# Side-chain edits in a minibinder against an archaeal BFN domain

The target is a BFN domain-containing protein from Archaea.

Target sequence: MLVAEVYGLFGVKTAFGVTPVVVLRTEDGRVLPIYIGHAEAFSIYSALRGFVPPRPMTHDLLIDIIGKLNARIEKVIIDDLIDNTFYARLILSQNDKTIEIDARPSDSIAIAVRTSCPIYVEEDVMDEAGEDEIPQEFVDFSESFG

Starting minibinder sequence: GEEEFQALLERLIELIENGMDAEAFEEVFAQLNEEQQIRAEPALFKYMDRRAEEQKAEEEAAESGGSGASHQ

Predicted starting complex, target first:
């Protein structure tokens, strides 16, 4: 497994409009683009920017529930790519027991950014879908205006 | 037209402010045509940037302007 961090959020123009992409950067310098939905992109971006909306987003609620059940989010693993779909596992601990939850990468990343837990990517996922550089057609929305 | 675009954008912002129901958000976003989607996405990110900066400034002003009435 490689340690990764969220590098940024990007948009890509497609035949069907703008598609959001979250880009992870692994410790070896490669990047992993993961295409996600618009709502998930804005949830991740909200957390990256520290924006706290007046009403909690679903990811904020999930973290509150996990905490109130005396569990802790330990890490996220992007662990598989099947038919162009990425899969993730959300790893929790509760009373020294490990709990594994199948989750979409977008939800797992949104939680990881909020909790600052580590993100990992399996090496075979990076071997299949990793890139050396961010593609030039990606438009970086995380830096668009300040 | 432009009036319709601004109304949909305001609707999307309202959804973000109210905990962002993903299904409702996607349904409103899908009403935008391709050119409108290209405009809307960076506008929404810019909106979030502005709100994050406003919240940070409000926190800083409360801390420096308060007579010890800061709350964390």
């Amino acid at each position: 497994m490689l340690v990764a961090e969220v590098y940024g959020l990007f948009g890509v123009k497609t035949a069907f409009g703008v598609t959001p992409v979250v880009v992870l950067r692994t410790e070896d310098g490669r990047v992993l683009p993961i295409y996600i939905g618009h709502a998930e992109a804005f949830s991740i971006y909200s957390a990256l920017r520290g924006f706290v909306p007046p009403r909690p987003m679903t990811h904020d609620l999930l973290i509150d529930i996990i905490g109130k059940l005396n569990a802790r989010i330990e890490k996220v693993i992007i662990d598989d790519l099947i038919d162009n779909t990425f899969y993730a596992r959300l790893i929790l601990s509760q009373n020294d027991k490990t709990i594994e939850i199948d989750a979409r990468p977008s939800d797992s990343i949104a939680i990881a950014v909020r909790t600052s837990c580590p993100i990992y990517v399996e090496e075979d996922v990076m071997d299949e879908a990793g890139e050396d550089e961010i593609p030039q057609e990606f438009v970086d929305f995380s830096e668009s205006f300040g | 037209g432009e009036e319709e675009f601004q109304a949909l954008l305001e609707r999307l912002i309202e959804l973000i402010e109210n905990g962002m129901d993903a299904e409702a958000f996607e349904e409103v976003f899908a009403q935008l045509n391709e050119e409108q989607q290209i405009r809307a996405e960076p506008a929404l990110f810019k909106y979030m940037d502005r709100r994050a900066e406003e919240q940070k400034a409000e926190e800083e002003a409360a801390e420096s302007g308060g007579s010890g009435a800061s709350h964390q």

All structures and outcomes described here are computational predictions, untested by experiment.

## 1. Binder positions 25, 29 and 48

For the binder carrying threonine in place of Phe25, serine in place of Phe29 and isoleucine in place of Met48, predicted association is strongly disfavored relative to the template, the best design so far. The variant has no reliable placement on the target. In the template, both helix 2 phenylalanines lie against the target's His38, while Met48, on helix 3, meets the target's Phe42, Tyr45 and Ser46. Losing two aromatic rings may remove too much nonpolar surface, although the edits cannot be separated here.

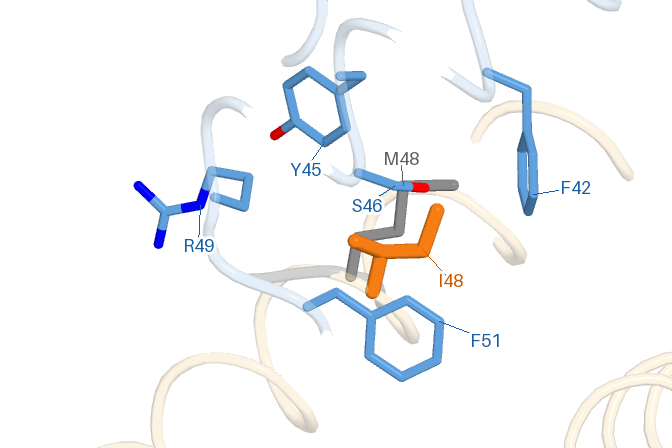
Isoleucine in place of Met48 near the target's Phe42, Tyr45, Ser46, Arg49 and Phe51, with the old side chain gray, the new one orange and target residues blue. Each close-up shows one of several predicted models, with close polar atoms joined by dashes; only those that persist from model to model count as bonds in the text.

## 2. Binder position 45

With threonine in place of Phe45, predicted binding goes down sharply, and no dependable complex emerges. The original ring, on helix 3, nestles among the target's Phe42, Tyr45 and Phe141. A small, partly polar side chain presumably cannot fill this aromatic site.

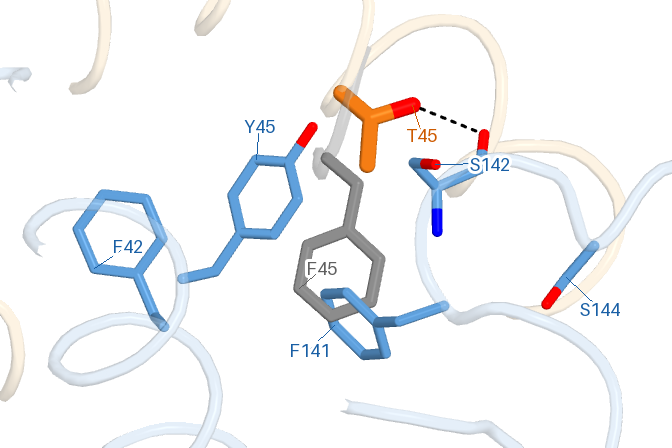
Threonine in place of Phe45, with the target's Phe42, Tyr45 and Phe141.

## 3. Binder position 41

Should aspartate be put in place of Glu41, recognition of the target is expected to continue essentially unaltered. The shorter helix 3 side chain keeps the target's Phe141 but leaves its Val18 and Phe42. It gains a hydrogen bond to the target's His38 as the binder's Glu26 loses one, so gains and losses may cancel. The template is retained.

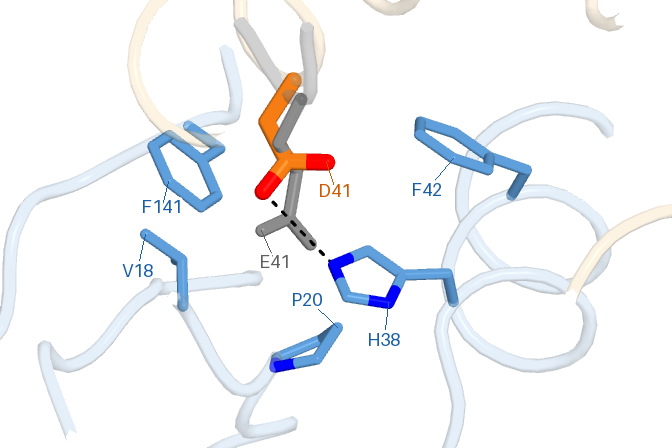
Aspartate in place of Glu41, with the target's Val18, His38, Phe42 and Phe141.

## 4. Binder positions 29, 51 and 55

Leucine in place of Phe29, glutamate in place of Arg51 and methionine in place of Gln55 put the design far below the template in predicted binding. Its position on the target becomes uncertain. Originally, Arg51 and Gln55 of helix 3 both touch the target's Phe51, and Gln55 hydrogen-bonds to the target's backbone at Val52. Methionine cannot supply that bond, and leucine lacks the ring that met the target's His38; either loss could contribute.

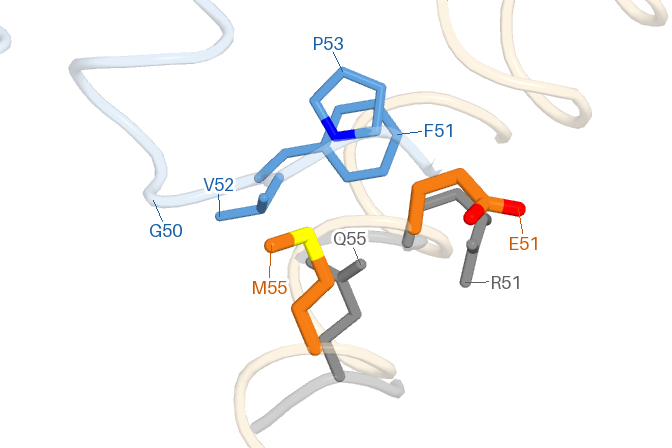
Methionine in place of Gln55 and glutamate in place of Arg51, laid onto the earlier design's pose beside the target's Phe51 and Val52.

## 5. Binder position 48

For the binder carrying only isoleucine in place of Met48, predicted association is favored over the template. Isoleucine preserves the contacts with the target's Phe42, Tyr45 and Ser46 and adds its Arg49 and Phe51. The branched hydrocarbon apparently fits this surface better, although the binder's Met20 and Ile38 lose touch with the target's Ser43 and Val18, respectively. This design becomes the template, and it suggests that the helix 2 edits caused the loss in step 1.

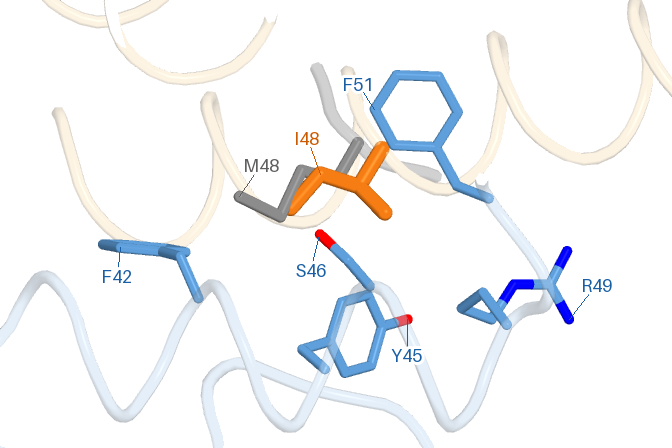
Isoleucine in place of Met48, with the target's Phe42, Tyr45, Ser46, Arg49 and Phe51.

## 6. Binder position 17

With alanine in place of Glu17, modelled binding goes down. The glutamate, on helix 1, rests against the target's Pro54, and its backbone hydrogen-bonds to that of the target's Arg55. Alanine only grazes this loop, probably because a methyl group is too short to cover the proline. The binder's Ile38 regains the target's Val18, but the edit is discarded.

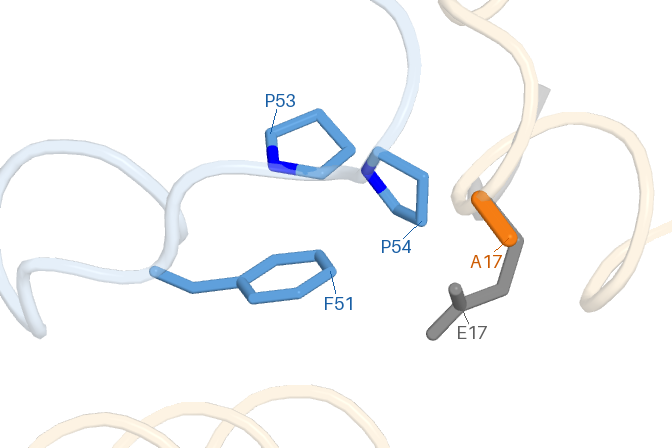
Alanine in place of Glu17, with the target's Phe51, Pro53 and Pro54.

## 7. Binder positions 17, 37 and 52

Should the binder receive phenylalanine in place of Glu17, lysine in place of Gln37 and lysine in place of Ala52, recognition is predicted to deteriorate severely. No credible binding arrangement is found. In the template's helix 3, Gln37 hydrogen-bonds to the target's backbone at Val18, and Ala52 sits against the target's Arg49 and Phe51. Lysine at 52 could bring crowding and charge repulsion, but the other edits may also be responsible.

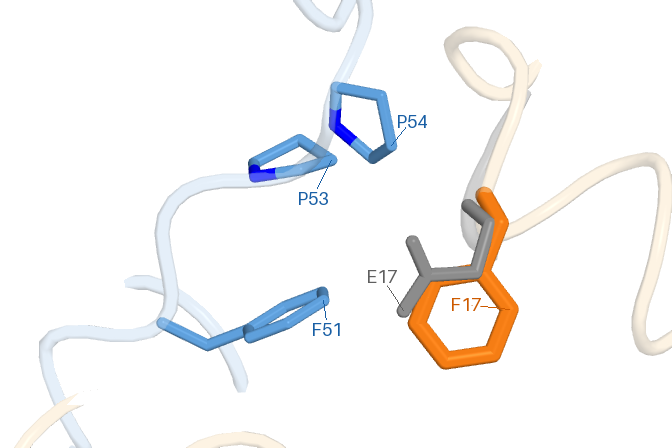
Phenylalanine in place of Glu17, with the target's Phe51, Pro53 and Pro54.

## 8. Binder positions 3, 25 and 41

Alanine in place of Glu3, methionine in place of Phe25 and tyrosine in place of Glu41 put the design far above the template in predicted binding. In the current template, Glu41 hydrogen-bonds to the target's His38 and touches its Phe141. Tyrosine does both and also lies against the target's Pro20, His38 and Phe42, as suits a ring with a polar tip. Met25 keeps the target's Ala39 and Phe42 while releasing His38, and position 3 remains outside the interface.

Elsewhere, the binder's Ile16 and Phe29 gain the target's Phe42, Glu26 loses its hold on the target's His38, and Met20 trades the target's Ala39 for Ser43. Tyrosine is a plausible main contributor, though it is not tested alone. All three edits are carried forward.

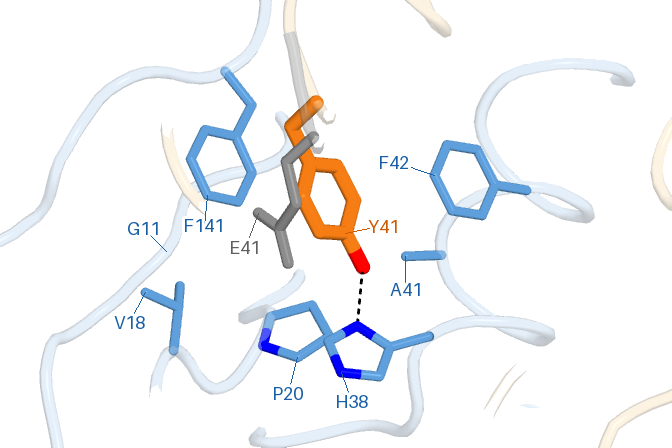
Tyrosine in place of Glu41, with the target's Val18, Pro20, His38, Phe42 and Phe141.

## 9. Binder positions 26, 34 and 37

For the binder carrying asparagine in place of Glu26, aspartate in place of Glu34 and serine in place of Gln37, predicted association is favored over the template. Position 26 remains marginal to the interface. On helix 3, Asp34 touches the target's Lys13 and Val18 but lacks glutamate's salt bridge to Lys13. Ser37 stays against the target's Val18 without glutamine's backbone hydrogen bond, and the binder's Ile38 leaves the target's Lys13. These contacts do not readily explain the gain. The variant becomes the template.

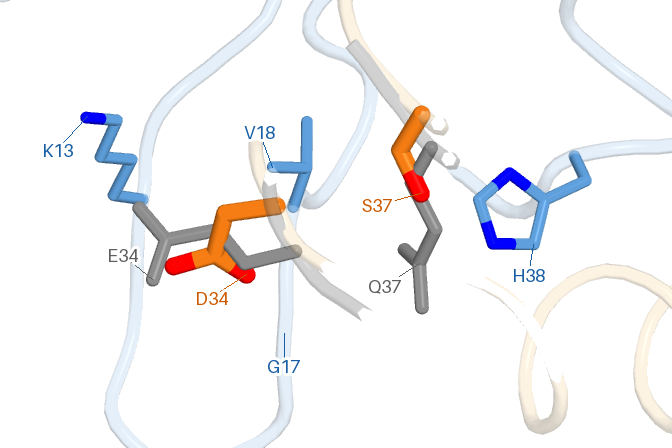
Aspartate in place of Glu34 and serine in place of Gln37, with the target's Lys13, Gly17 and Val18.

## 10. Binder positions 32, 47 and 51

With methionine in place of Leu32, tryptophan in place of Tyr47 and methionine in place of Arg51, predicted binding stays put. Loop position 32 makes no lasting contact. Trp47 newly reaches the target's Phe51, and Met51 touches that ring as arginine did, while the binder's Ile48 loses the target's Ser46. Further covering Phe51 seems to offer little, and the edits are not kept.

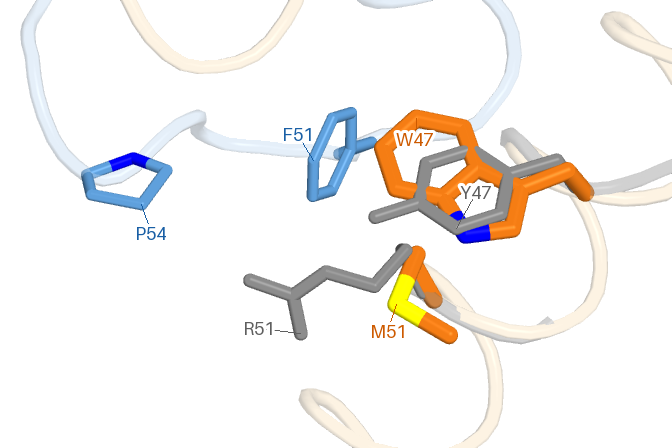
Methionine in place of Arg51 and tryptophan in place of Tyr47, with the target's Phe51 and Pro54.

## 11. Binder positions 17, 29 and 53

Should lysine be put in place of Glu17, isoleucine in place of Phe29 and serine in place of Glu53, recognition is expected to deteriorate. Lys17 keeps the backbone bond to the target's Arg55 but leaves Pro54. Ile29 retains the target's His38 but not Phe42, and Ser53, on helix 3, forfeits the salt bridge to the target's Arg49. Each edit removes an interaction, so the decline may be shared, and none is adopted.

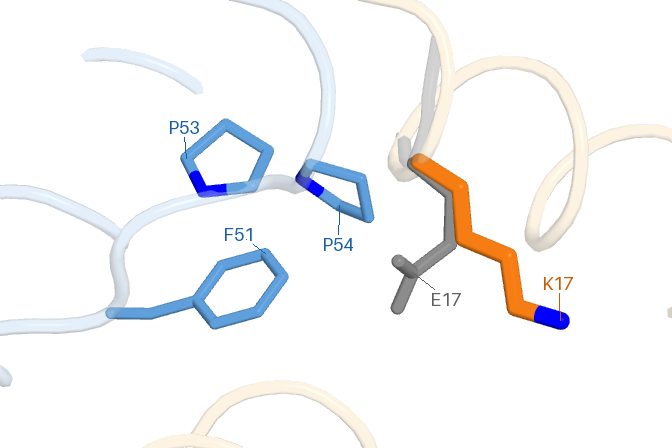
Lysine in place of Glu17, with the target's Phe51, Pro53 and Pro54.

## 12. Binder position 49

Glutamate in place of Asp49 leaves the design level with the template in computed binding. Both acids, projecting from helix 3, hydrogen-bond to the target's Tyr45 and form a salt bridge with its Arg49. The longer one also lies along that arginine, but the shared carboxylate appears to matter more than length. Aspartate stays.

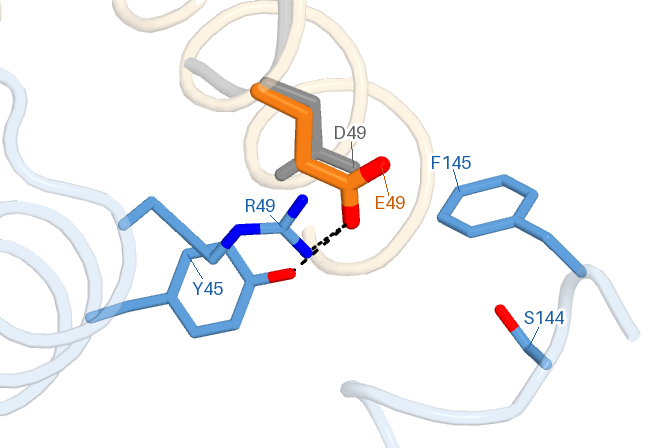
Glutamate in place of Asp49, with the target's Tyr45 and Arg49.

## 13. Binder positions 4, 17 and 51

For the binder carrying arginine in place of Glu4, methionine in place of Glu17 and methionine in place of Arg51, predicted association is on par with the template. Position 4 does not engage the target, and Met51 preserves contact with the target's Phe51. Met17 lacks the backbone hydrogen bond but covers the target's Pro54 and Phe51. Together with the alanine and lysine variants, this suggests that covering the proline matters more than a negative charge. The template stands.

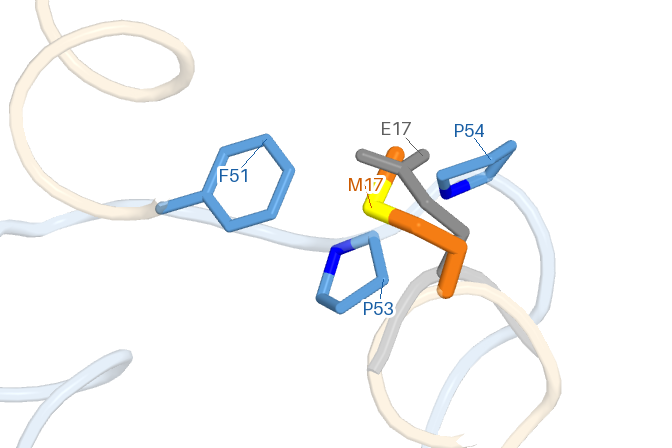
Methionine in place of Glu17, with the target's Phe51, Pro53 and Pro54.

## 14. Binder positions 17, 20 and 28

With methionine in place of Glu17, glycine in place of Met20 and alanine in place of Val28, modelled binding stays about the same. Met17 again covers the target's Phe51 and Pro54, now with the backbone bond intact. Gly20, in a loop, gives up the target's Phe42, Ser43 and Met57 and only brushes Ala39, while position 28 stays clear of the target. Met20 may be dispensable, or Met17 may mask its loss. Nothing is carried forward.

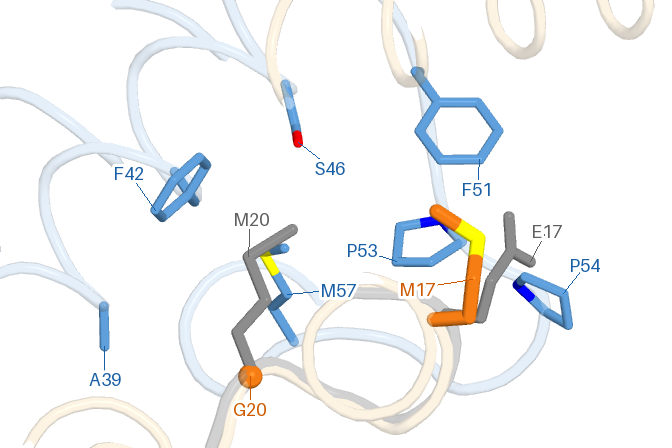
Methionine in place of Glu17 and glycine in place of Met20, with the target's Ala39, Phe42, Phe51, Pro54 and Met57.

## 15. Binder position 42

Should lysine be put in place of Pro42, recognition is predicted to continue largely unaltered. The proline, in helix 3, scarcely reaches the target's Phe141, whereas lysine lies against it. This contact is probably too peripheral to matter, and proline remains.

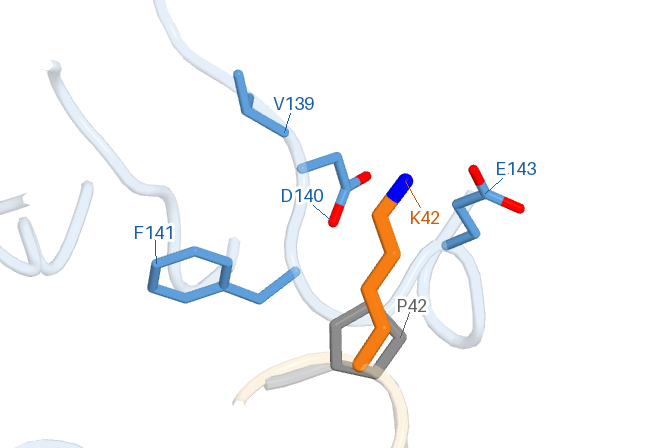
Lysine in place of Pro42, with the target's Val139, Asp140, Phe141 and Glu143.

## 16. Binder position 71

Asparagine in place of His71 leaves the design level with the template in predicted binding. Neither residue, in the binder's C-terminal tail, makes persistent contact with the target, which likely explains the indifference. The edit is not kept.

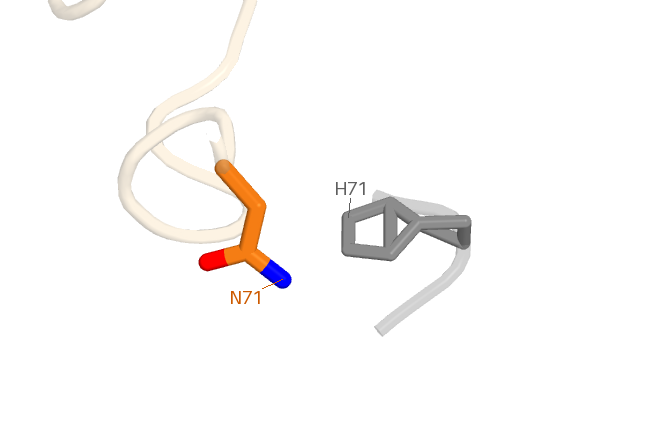
Asparagine in place of His71, with the old binder laid onto the new pose and no target residue near enough to draw.

## 17. Binder position 25

For the binder carrying glutamate in place of Met25, predicted association is disfavored relative to the template. Glutamate still touches the target's Ala39 and Phe42 and adds a hydrogen bond to the Ala39 backbone, while the binder's Met20 loses the target's Ser43. The new bond presumably fails to repay the cost of stripping water from a charge on this nonpolar patch. Methionine is retained.

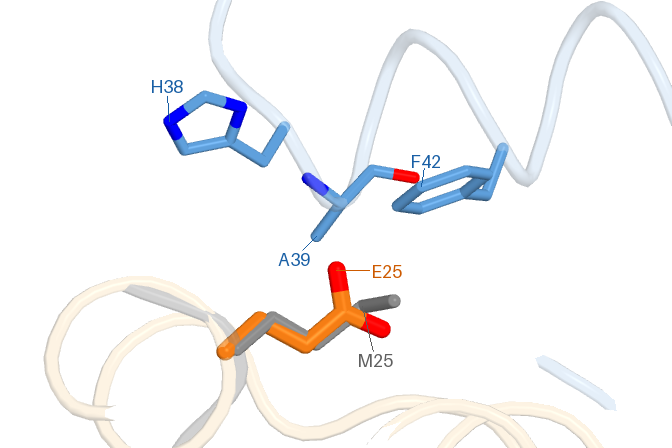
Glutamate in place of Met25, with the target's His38, Ala39 and Phe42.

## 18. Binder positions 34, 49 and 55

With glutamate in place of Asp34, tyrosine in place of Asp49 and asparagine in place of Gln55, predicted binding goes down. Glu34 keeps the target's Lys13 but loses Val18, and Asn55 keeps the bond to the target's Val52 backbone but loses Phe51. Tyr49 touches the target's Arg49, yet gives up both the salt bridge and the hydrogen bond to the target's Tyr45. Losing the carboxylate is a likely cause, though not an isolated one, and the edits are discarded.

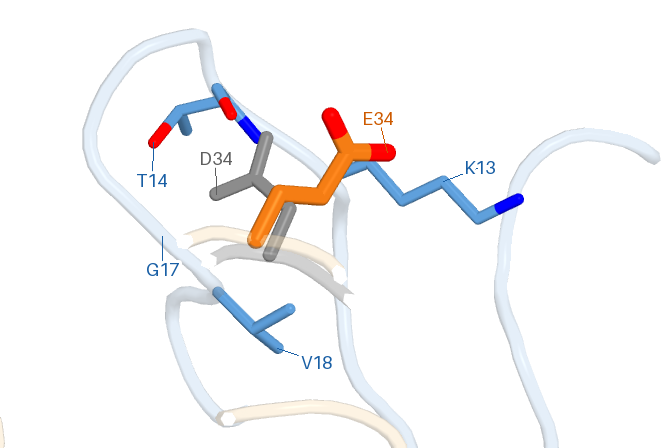
Glutamate in place of Asp34, with the target's Lys13, Thr14, Gly17 and Val18.

## The final design and the target's preferences

The best design is that of step 9, which carries Ala3, Met25, Asn26, Asp34, Ser37, Tyr41 and Ile48. Its predicted binding far exceeds that of the starting design, and its interface is modelled with confidence.

Final sequence: GEAEFQALLERLIELIENGMDAEAMNEVFAQLNDEQSIRAYPALFKYIDRRAEEQKAEEEAAESGGSGASHQ

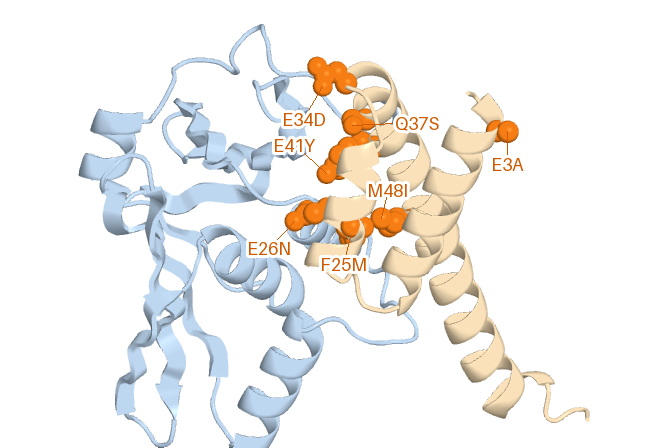
The whole final complex, with the target pale blue, the binder pale orange and side chains that differ from the start as orange spheres.

The predictions favor a largely nonpolar core built on the binder's helix 3. This comprises phenylalanine at 45 among the target's Phe42, Tyr45 and Phe141, isoleucine at 48 reaching the target's Phe51 and, on evidence from combined edits, tyrosine at 41 against the target's His38. On helix 2, they favor a sizeable nonpolar residue at 25 and apparently phenylalanine at 29, since every variant replacing it fares worse, albeit alongside other edits.

Around this core, the favored binder offers either acid at 49 to the target's Tyr45 and Arg49, and glutamate or methionine at 17 to its Pro54. Ala52, Glu53 and Gln55 seem worth keeping, although none is tested alone, and the short Asp34 and Ser37 are favored as a set with Asn26. Binder positions 42, 51 and 71 appear tolerant of the lysine, methionine and asparagine tried there. The predictions argue against a small polar residue at 45, a negative charge at 25 and alanine at 17, and more tentatively against removing the acids that face the target's Arg49.